# Design review: a minibinder against DegU

The target was the bacterial transcriptional regulatory protein DegU.

Target sequence: MMDRVRLVIAEDDPTMCRSLKMILQTEEQIDLLGCAGDGEQALQLTMQFEPHVLLTDIQMPRLNGIEVTRRIARSAPHVRVVIWTVMGDEQTLFEAIKAGAIGYLLKDSPPQEIIESILAAARGESILHPAMAIRILKEFNRLRETEVQKSDLILDLTPRELEILKLIAQGKRNQEIADELCLARATVRNYISNILFKLHANSRTEAAMIAVKKGLI

Starting binder: QFPPMNRAEVRAMLQRLLGIYIGFKIGLLRMREDPNADDDDYDDLYRRFLAFRRYIMDFFDFFYPVLDQ

Modelled complex:
């Protein structure tokens, strides 16, 4: 007798949860144990049921799916977490993998991939869309180069990027930076994105901390 | 109402309906965040979304017994 994969879903849209429940009712290899409507409930159901797999969205009330993943990695490391989300940016993807997710699916992917990913995750297999796999490889290559060139990369910030970074460190918001430098707010957002990318920072607060530690400001 | 369908046909339709539902949600999110989106276009997409949600909920209710066997 083959054991069914025990699954918990975390999704705040009830229609989405009902859709998945009805699809999964026809899948003999999966046993859906519950649907959580927010991140705190996702964590509670995961600890209660000890599923093989948690399928979770990122954008949920209470705790987001990345934070849920991080806590599961500490408290129930045998539970395999698959992210299922509309968020496809590289920084979010990398944060999910760093938090311990074994898989990352975009919601605009074919729904049949959800079932295959759940089953693969239960076997310990990483499931990534091919386009995401390429982006992860590029990010790994940049992280390796950054570890070697961290001090050199920081020295490569443009004078304008350094100016904006100083204002971030002072606690200025994007509109305040835009007003002070006579830039559009969208232009400030673009500069900040480049600064975060060059410093390999996950937030503007982290970027400011790196700058202070390295003596750039 | 809905035509008769076996379990395999219901499963295939559920997957299609879920994909369409996700497409509506993504489209509405993108329009809401787009400062250039026309309010009338958003309202039209939202009305279509509500109609589709009603349809898919009726589909769920009608075919639940076929899947629960």
């Amino acid at each position: 007798m083959m054991d069914r994969v025990r699954l918990v879903i975390a999704e705040d849209d009830p229609t989405m949860c009902r859709s998945l429940k009805m699809i999964l009712q026809t899948e003999e290899q999966i046993d859906l144990l519950g649907c959580a409507g927010d991140g705190e409930q996702a964590l509670q159901l995961t600890m209660q049921f000890e599923p093989h797999v948690l399928l979770t969205d990122i954008q949920m009330p209470r705790l987001n799916g990345i934070e849920v993943t991080r806590r599961i990695a500490r408290s129930a490391p045998h539970v395999r977490v698959v992210i299922w989300t509309v968020m496809g940016d590289e920084q979010t993807l990398f944060e999910a993998i760093k938090a311990g997710a074994i898989g990352y699916l975009l919601k605009d992917s074919p729904p049949q991939e959800i079932i295959e990913s759940i089953l693969a995750a239960a076997r310990g297999e990483s499931i990534l869309h091919p386009a995401m796999a390429i982006r992860i490889l590029k990010e790994f290559n940049r992280l390796r180069e950054t570890e070697v060139q961290k001090s050199d990369l920081i020295l490569d910030l443009t004078p304008r990027e350094l100016e904006i970074l100083k204002l971030i460190a002072q606690g200025k918001r994007n509109q305040e930076i835009a007003d002070e430098l006579c830039l559009a707010r969208a232009t400030v957002r673009n500069y900040i994105s480049n600064i975060l990318f060059k410093l390999h920072a996950n937030s503007r607060t982290e970027a400011a901390m790196i700058a202070v530690k390295k003596g750039l400001i | 109402q809905f035509p008769p369908m076996n379990r395999a046909e219901v499963r295939a339709m559920l997957q299609r309906l879920l994909g369409i539902y996700i497409g509506f949600k993504i489209g509405l999110l993108r329009m809401r965040e787009d400062p250039n989106a026309d309010d009338d276009d958003y309202d039209d997409l939202y009305r279509r979304f509500l109609a589709f949600r009603r349809y898919i909920m009726d589909f769920f209710d009608f075919f639940y017994p076929v899947l629960d066997q």

All structures and binding effects described here were computed, not measured.

## Contacts around target Met22 and Thr26

Design 1 made the swap Leu67Gln in the binder's second helix, where leucine had rested against target Met22 and Thr26. Placed in the starting binder, the swap shifted predicted binding unfavorably. No reliable pose emerged, but a polar amide was probably a poor substitute for leucine beside a methionine.

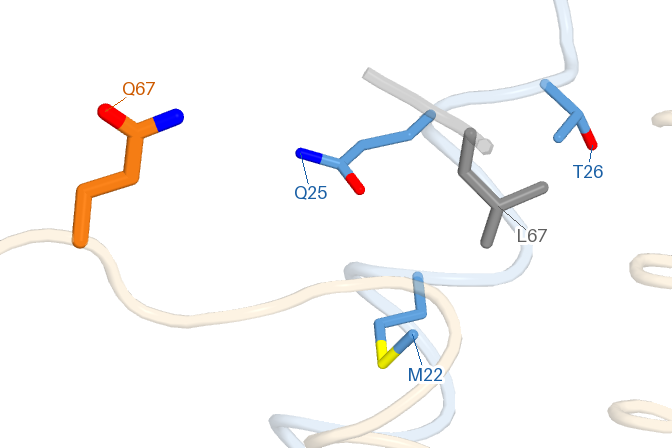
Leu67Gln overlaid on the earlier pose near target Met22, Gln25 and Thr26, with the old side chain gray, the new one orange and target residues blue. Dashes in these pictures mark polar contacts in a single prediction; the text goes by what most predictions agree on, which may be fewer bonds.

Design 2 paired Leu67Thr with Asp68Tyr, replacing the same leucine and an aspartate that had grazed target Gln25. In the predictions, this looked like a step backward, and the binder's placement was uncertain. Losing the leucine may again have mattered, although neither swap was tested alone.

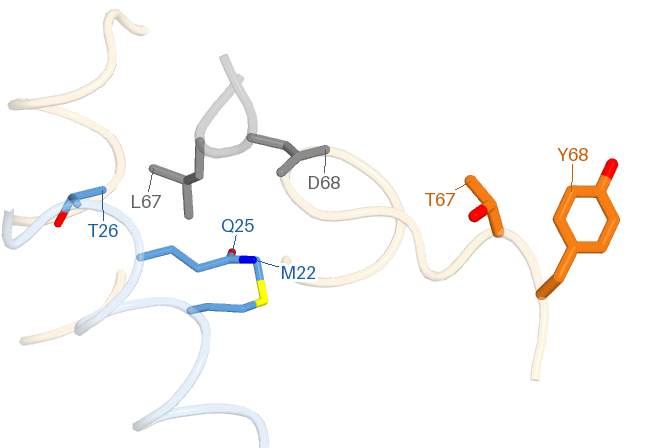
Leu67Thr and Asp68Tyr overlaid on the earlier pose beside target Met22, Gln25 and Thr26.

Design 3 carried Arg11Asn in the first helix, where arginine had lain against target Thr26. It was predicted to underperform the current lead, still the starting binder. Its contacts could not be assigned, but asparagine may have been too short to reach the target.

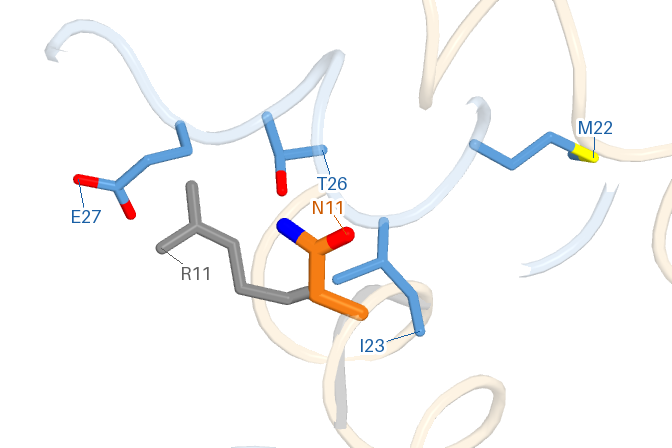
Arg11Asn overlaid on the earlier pose near target Ile23, Thr26 and Glu27.

Design 4 tried Arg11Tyr at the same contact with target Thr26. Compared with the current lead, its computed binding was worse, and it gave no dependable pose. Since neither a small amide nor a large ring served, the position may have depended on arginine's flexible reach or positive charge, with target Glu27 nearby.

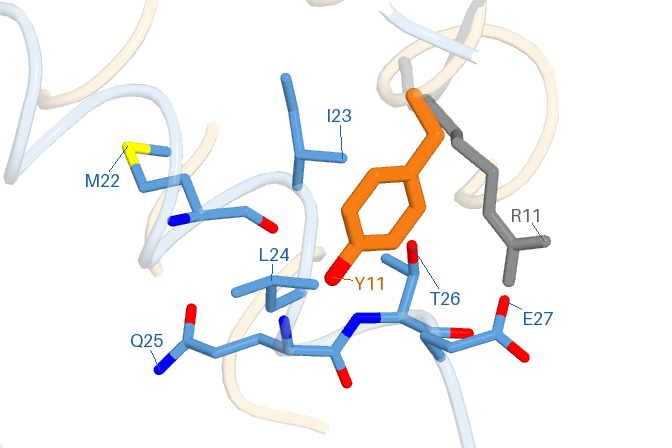
Arg11Tyr overlaid on the earlier pose along target Met22 through Glu27.

## The central contacts of both binder helices

Design 5 introduced Phe60Tyr in the second helix, where the ring had pressed against target Arg18, Ser19 and Met22. The swap weakened predicted binding and left the pose unresolved. Tyrosine adds only a hydroxyl, which may have lacked room or a hydrogen-bond partner.

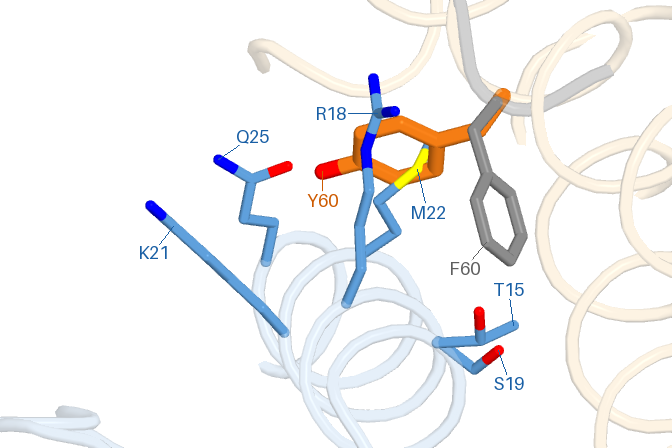
Phe60Tyr overlaid on the earlier pose near target Arg18, Ser19 and Met22.

Design 6 made Ile22Gln in the first helix, where isoleucine had nestled against target Met16, Trp84 and Lys107. The modelled result looked like a setback. No trustworthy structure was obtained, but a methionine, a tryptophan and the carbon stem of a lysine would plausibly favor a hydrocarbon over an amide.

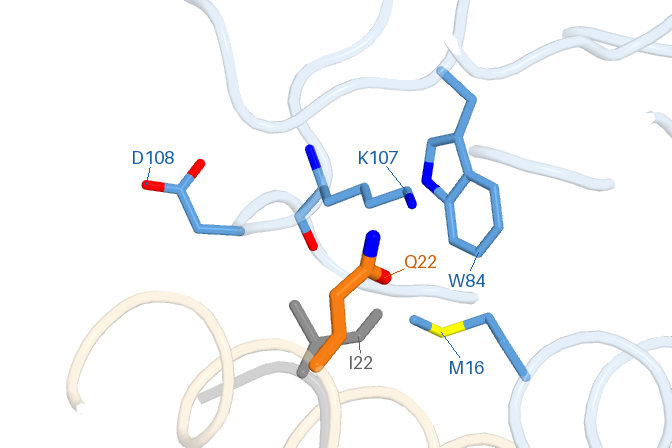
Ile22Gln overlaid on the earlier pose among target Met16, Trp84, Lys107 and Asp108.

Design 7 combined Leu14Glu and Asp68Arg. The first-helix leucine had touched target Met22 and Ile23, while the aspartate had only brushed target Gln25. This binder fell short of the current lead in predicted binding and could not be placed with confidence. A charge against two hydrophobic residues was a likely cost, though the swaps were not separated.

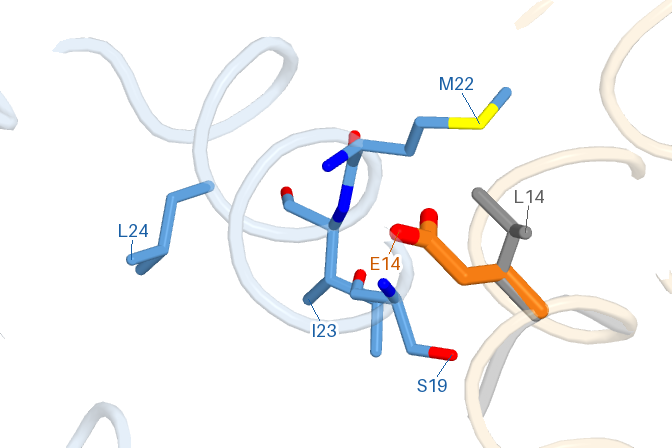
Leu14Glu overlaid on the earlier pose beside target Ser19, Met22 and Ile23.

Design 8 used Phe60Met to replace the ring lying against target Arg18, Ser19 and Met22. Its computed binding was better, and it became the current lead. Methionine kept all three partners, while binder Leu18 lost contact with target Ile23. The contacts alone did not explain the gain, but a slim, flexible side chain may have fitted better than either phenylalanine or tyrosine.

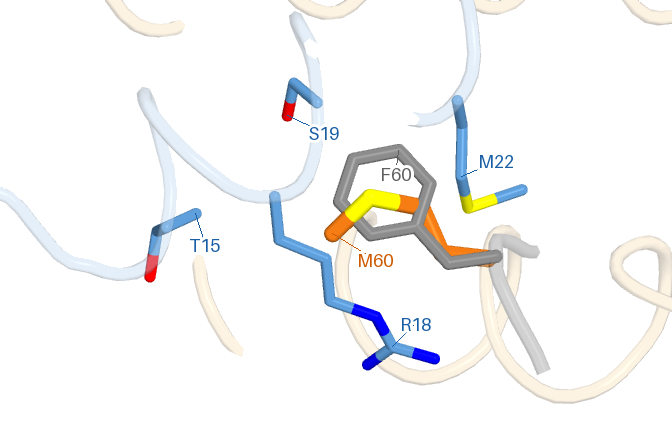
Phe60Met with target Thr15, Arg18, Ser19 and Met22.

## The rim beside target Thr26

Design 9 added Leu67Asn to the new lead, replacing the leucine that met target Met22 and Thr26. The swap moved predicted binding in the unfavorable direction. Asparagine made no consistent target contact, the binder shifted, and its Arg11 gained a hydrogen bond to the backbone of target Ile23. Every design with a polar residue at binder position 67 had fared worse, suggesting a need for hydrophobic contact there.

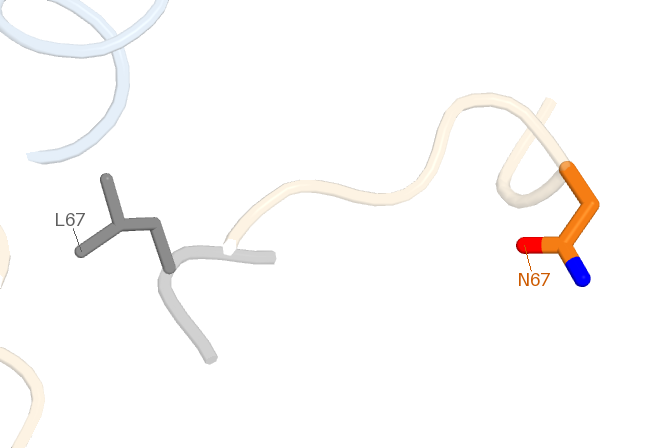
Leu67Asn, with the earlier binder overlaid on the new pose and no target residue close enough to draw.

Design 10 made Arg7Asp in the first helix, where arginine had only skimmed target Thr26. The prediction looked like a large step backward, with no reliable pose. So faint a contact did not explain the size of the loss. Reversing the charge may have caused repulsion from target Glu27.

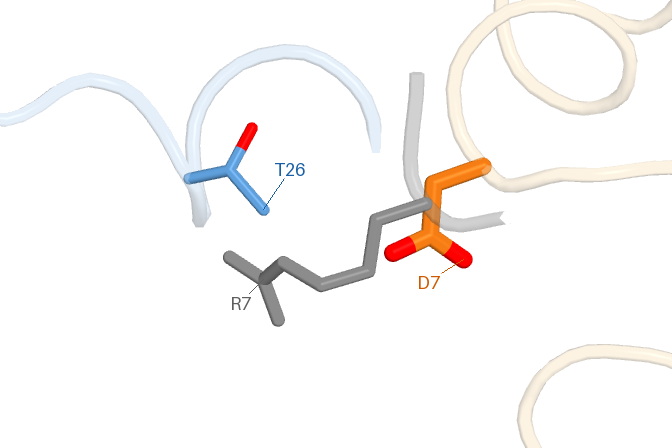
Arg7Asp beside target Thr26.

## The first helix's face, from target Ile23 to Asp13

Design 11 carried Gln15Leu, replacing a glutamine that touched target Ile23 and Pro111 in the current lead. It was predicted to outperform that lead by a wide margin and took its place, retaining Phe60Met. Leucine kept both partners and added target Gln112, while binder Leu29 picked up contact with target Val86. A hydrocarbon probably suited the isoleucine and proline better than an amide, which must give up water to be buried.

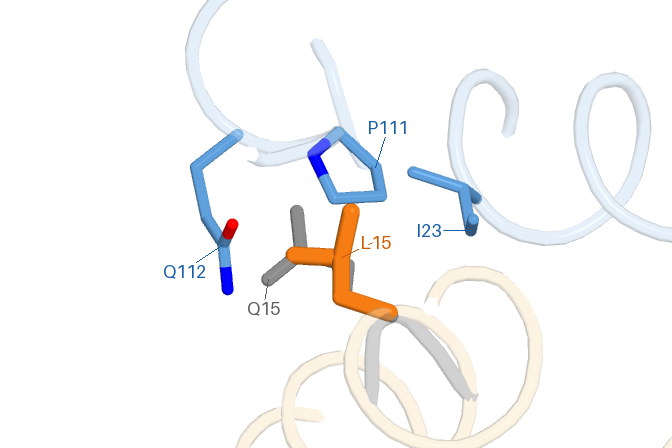
Gln15Leu with target Ile23, Pro111 and Gln112, the earlier binder overlaid on the new pose.

Design 12 joined Leu14Met with Tyr21His. The leucine had contacted target Ser19, Met22 and Ile23, and the tyrosine had hydrogen-bonded to target Asp13 while lying against it, Thr15 and Met16. Set against the current lead, the pair was computed to bind worse. Both new residues kept those interactions, and binder Leu18 and Ile56 gained contacts with target Ile23 and Thr15, respectively. The contacts therefore did not explain the loss, and neither swap could be singled out.

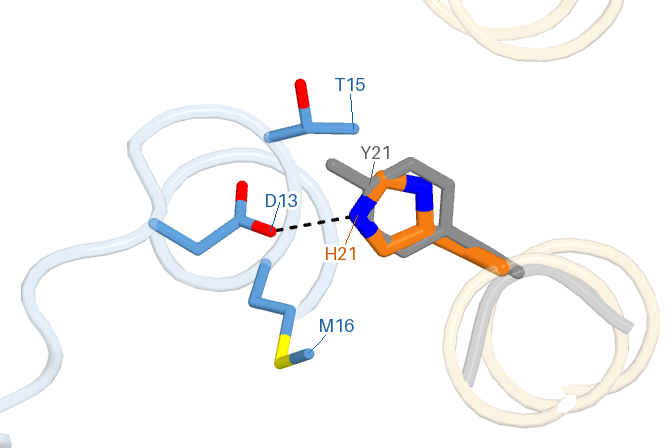
Tyr21His with target Asp13, Thr15 and Met16.

## The surfaces around target Met22 and Trp84

Design 13 made Phe63Ala in the second helix, removing a ring that scarcely reached target Met22. The swap left predicted binding about where it was and was not kept. Alanine remained just as marginal, while binder Leu14 lost contact with target Ser19, and binder Leu18 with target Met16 and Ser19. The ring apparently contributed little.

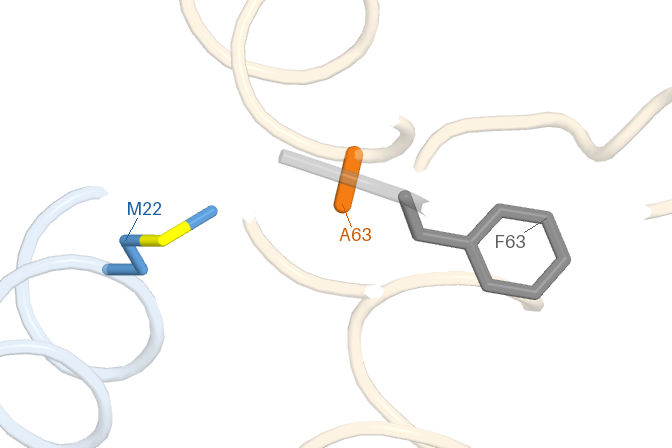
Phe63Ala beside target Met22.

Design 14 introduced Ile22Glu at the binder's contact with target Met16, Trp84 and Lys107. As modelled, it looked like a major setback. Glutamate still touched target Met16 and Lys107 but lost Trp84 and formed no salt bridge with the lysine. Binder Leu15 and Lys25 also lost their packing against target Gln112 and Asp13, respectively. Together with Ile22Gln, this suggested a hydrophobic site that tolerated polar groups poorly, despite the neighboring positive charge.

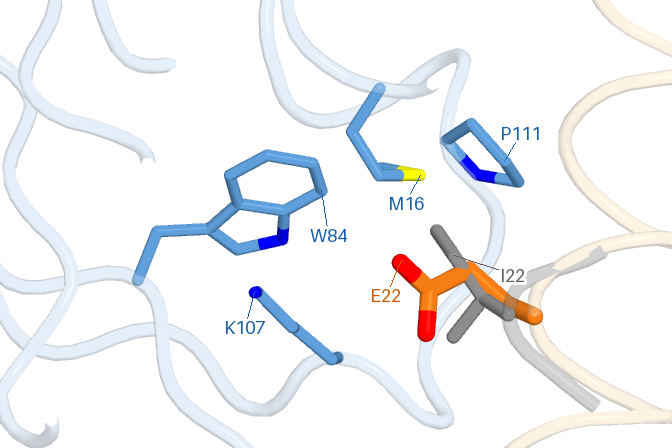
Ile22Glu among target Met16, Trp84, Lys107 and Pro111.

## The flanks near target Thr15, Arg18 and Thr26

Design 15 carried Ile56Met and Tyr64Glu in the second helix. The isoleucine had lightly brushed target Thr15 and Ser19, and the tyrosine had leaned on target Met22. This binder surpassed the current lead in predicted binding, and both swaps were carried forward. Methionine settled against target Thr15, while glutamate kept the Met22 contact and formed a salt bridge with target Arg18. Binder Leu14 lost target Ser19, and binder Leu18 lost target Met16 and Ser19. The gain could have come from the charge pair, the closer packing or both.

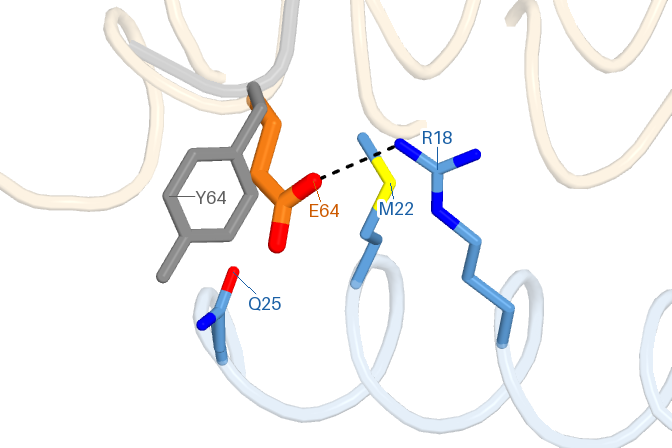
Tyr64Glu with target Arg18, Met22 and Gln25.

Design 16 tried Arg7Tyr, where arginine had made glancing contact with target Gln25 and Thr26. Its computed binding was worse than the current lead's. Tyrosine rested against target Thr26 and binder Leu18 gained target Ile23, but binder Met56 lost target Thr15. Both replacements at binder position 7 removed a positive charge, so arginine may have helped through longer-range attraction.

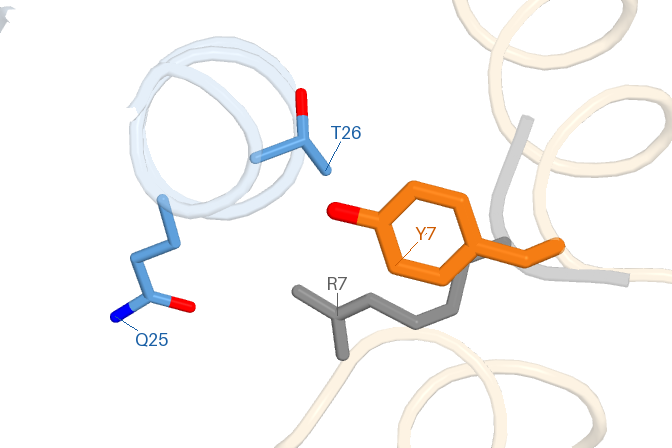
Arg7Tyr beside target Gln25 and Thr26.

## The interface as a whole

The best binder was design 15, which carried Gln15Leu, Ile56Met, Phe60Met and Tyr64Glu. It was predicted to bind far better than the start, and its interface was modelled with confidence.

Final binder: QFPPMNRAEVRAMLLRLLGIYIGFKIGLLRMREDPNADDDDYDDLYRRFLAFRRYMMDFMDFFEPVLDQ

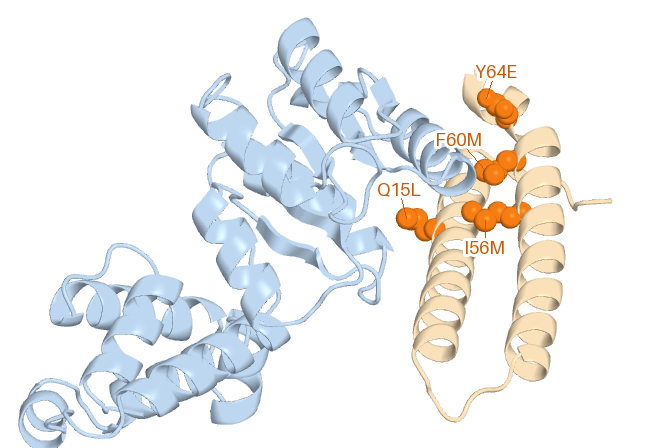
The final complex, with the target pale blue, the binder pale orange and side chains that differ from the start as orange spheres.

The predictions favored a hydrophobic face on the binder's first helix. The clearest evidence was for Leu15 against target Ile23 and Pro111, and for Ile22 against target Met16 and Trp84. Binder Leu14, Leu18 and Ile26 completed that face, though none was tested alone. On the second helix, the predictions preferred flexible methionine to the rings tried at position 60, and leucine at 67 beside target Met22.

Polar contacts bordered this face in the final model. Binder Tyr21 and Lys25 engaged target Asp13, binder Asp61 and Glu64 paired with target Arg18, and binder Arg11 hydrogen-bonded to target Thr26 and formed a salt bridge with Glu27. Binder Glu64 was supported only in combination with Met56, while position 63 tolerated alanine.

The predictions favored keeping arginine at binder positions 7 and 11, and avoiding polar residues at 15, 22 and 67. They weighed most heavily against an acidic side chain at binder position 7 or 22.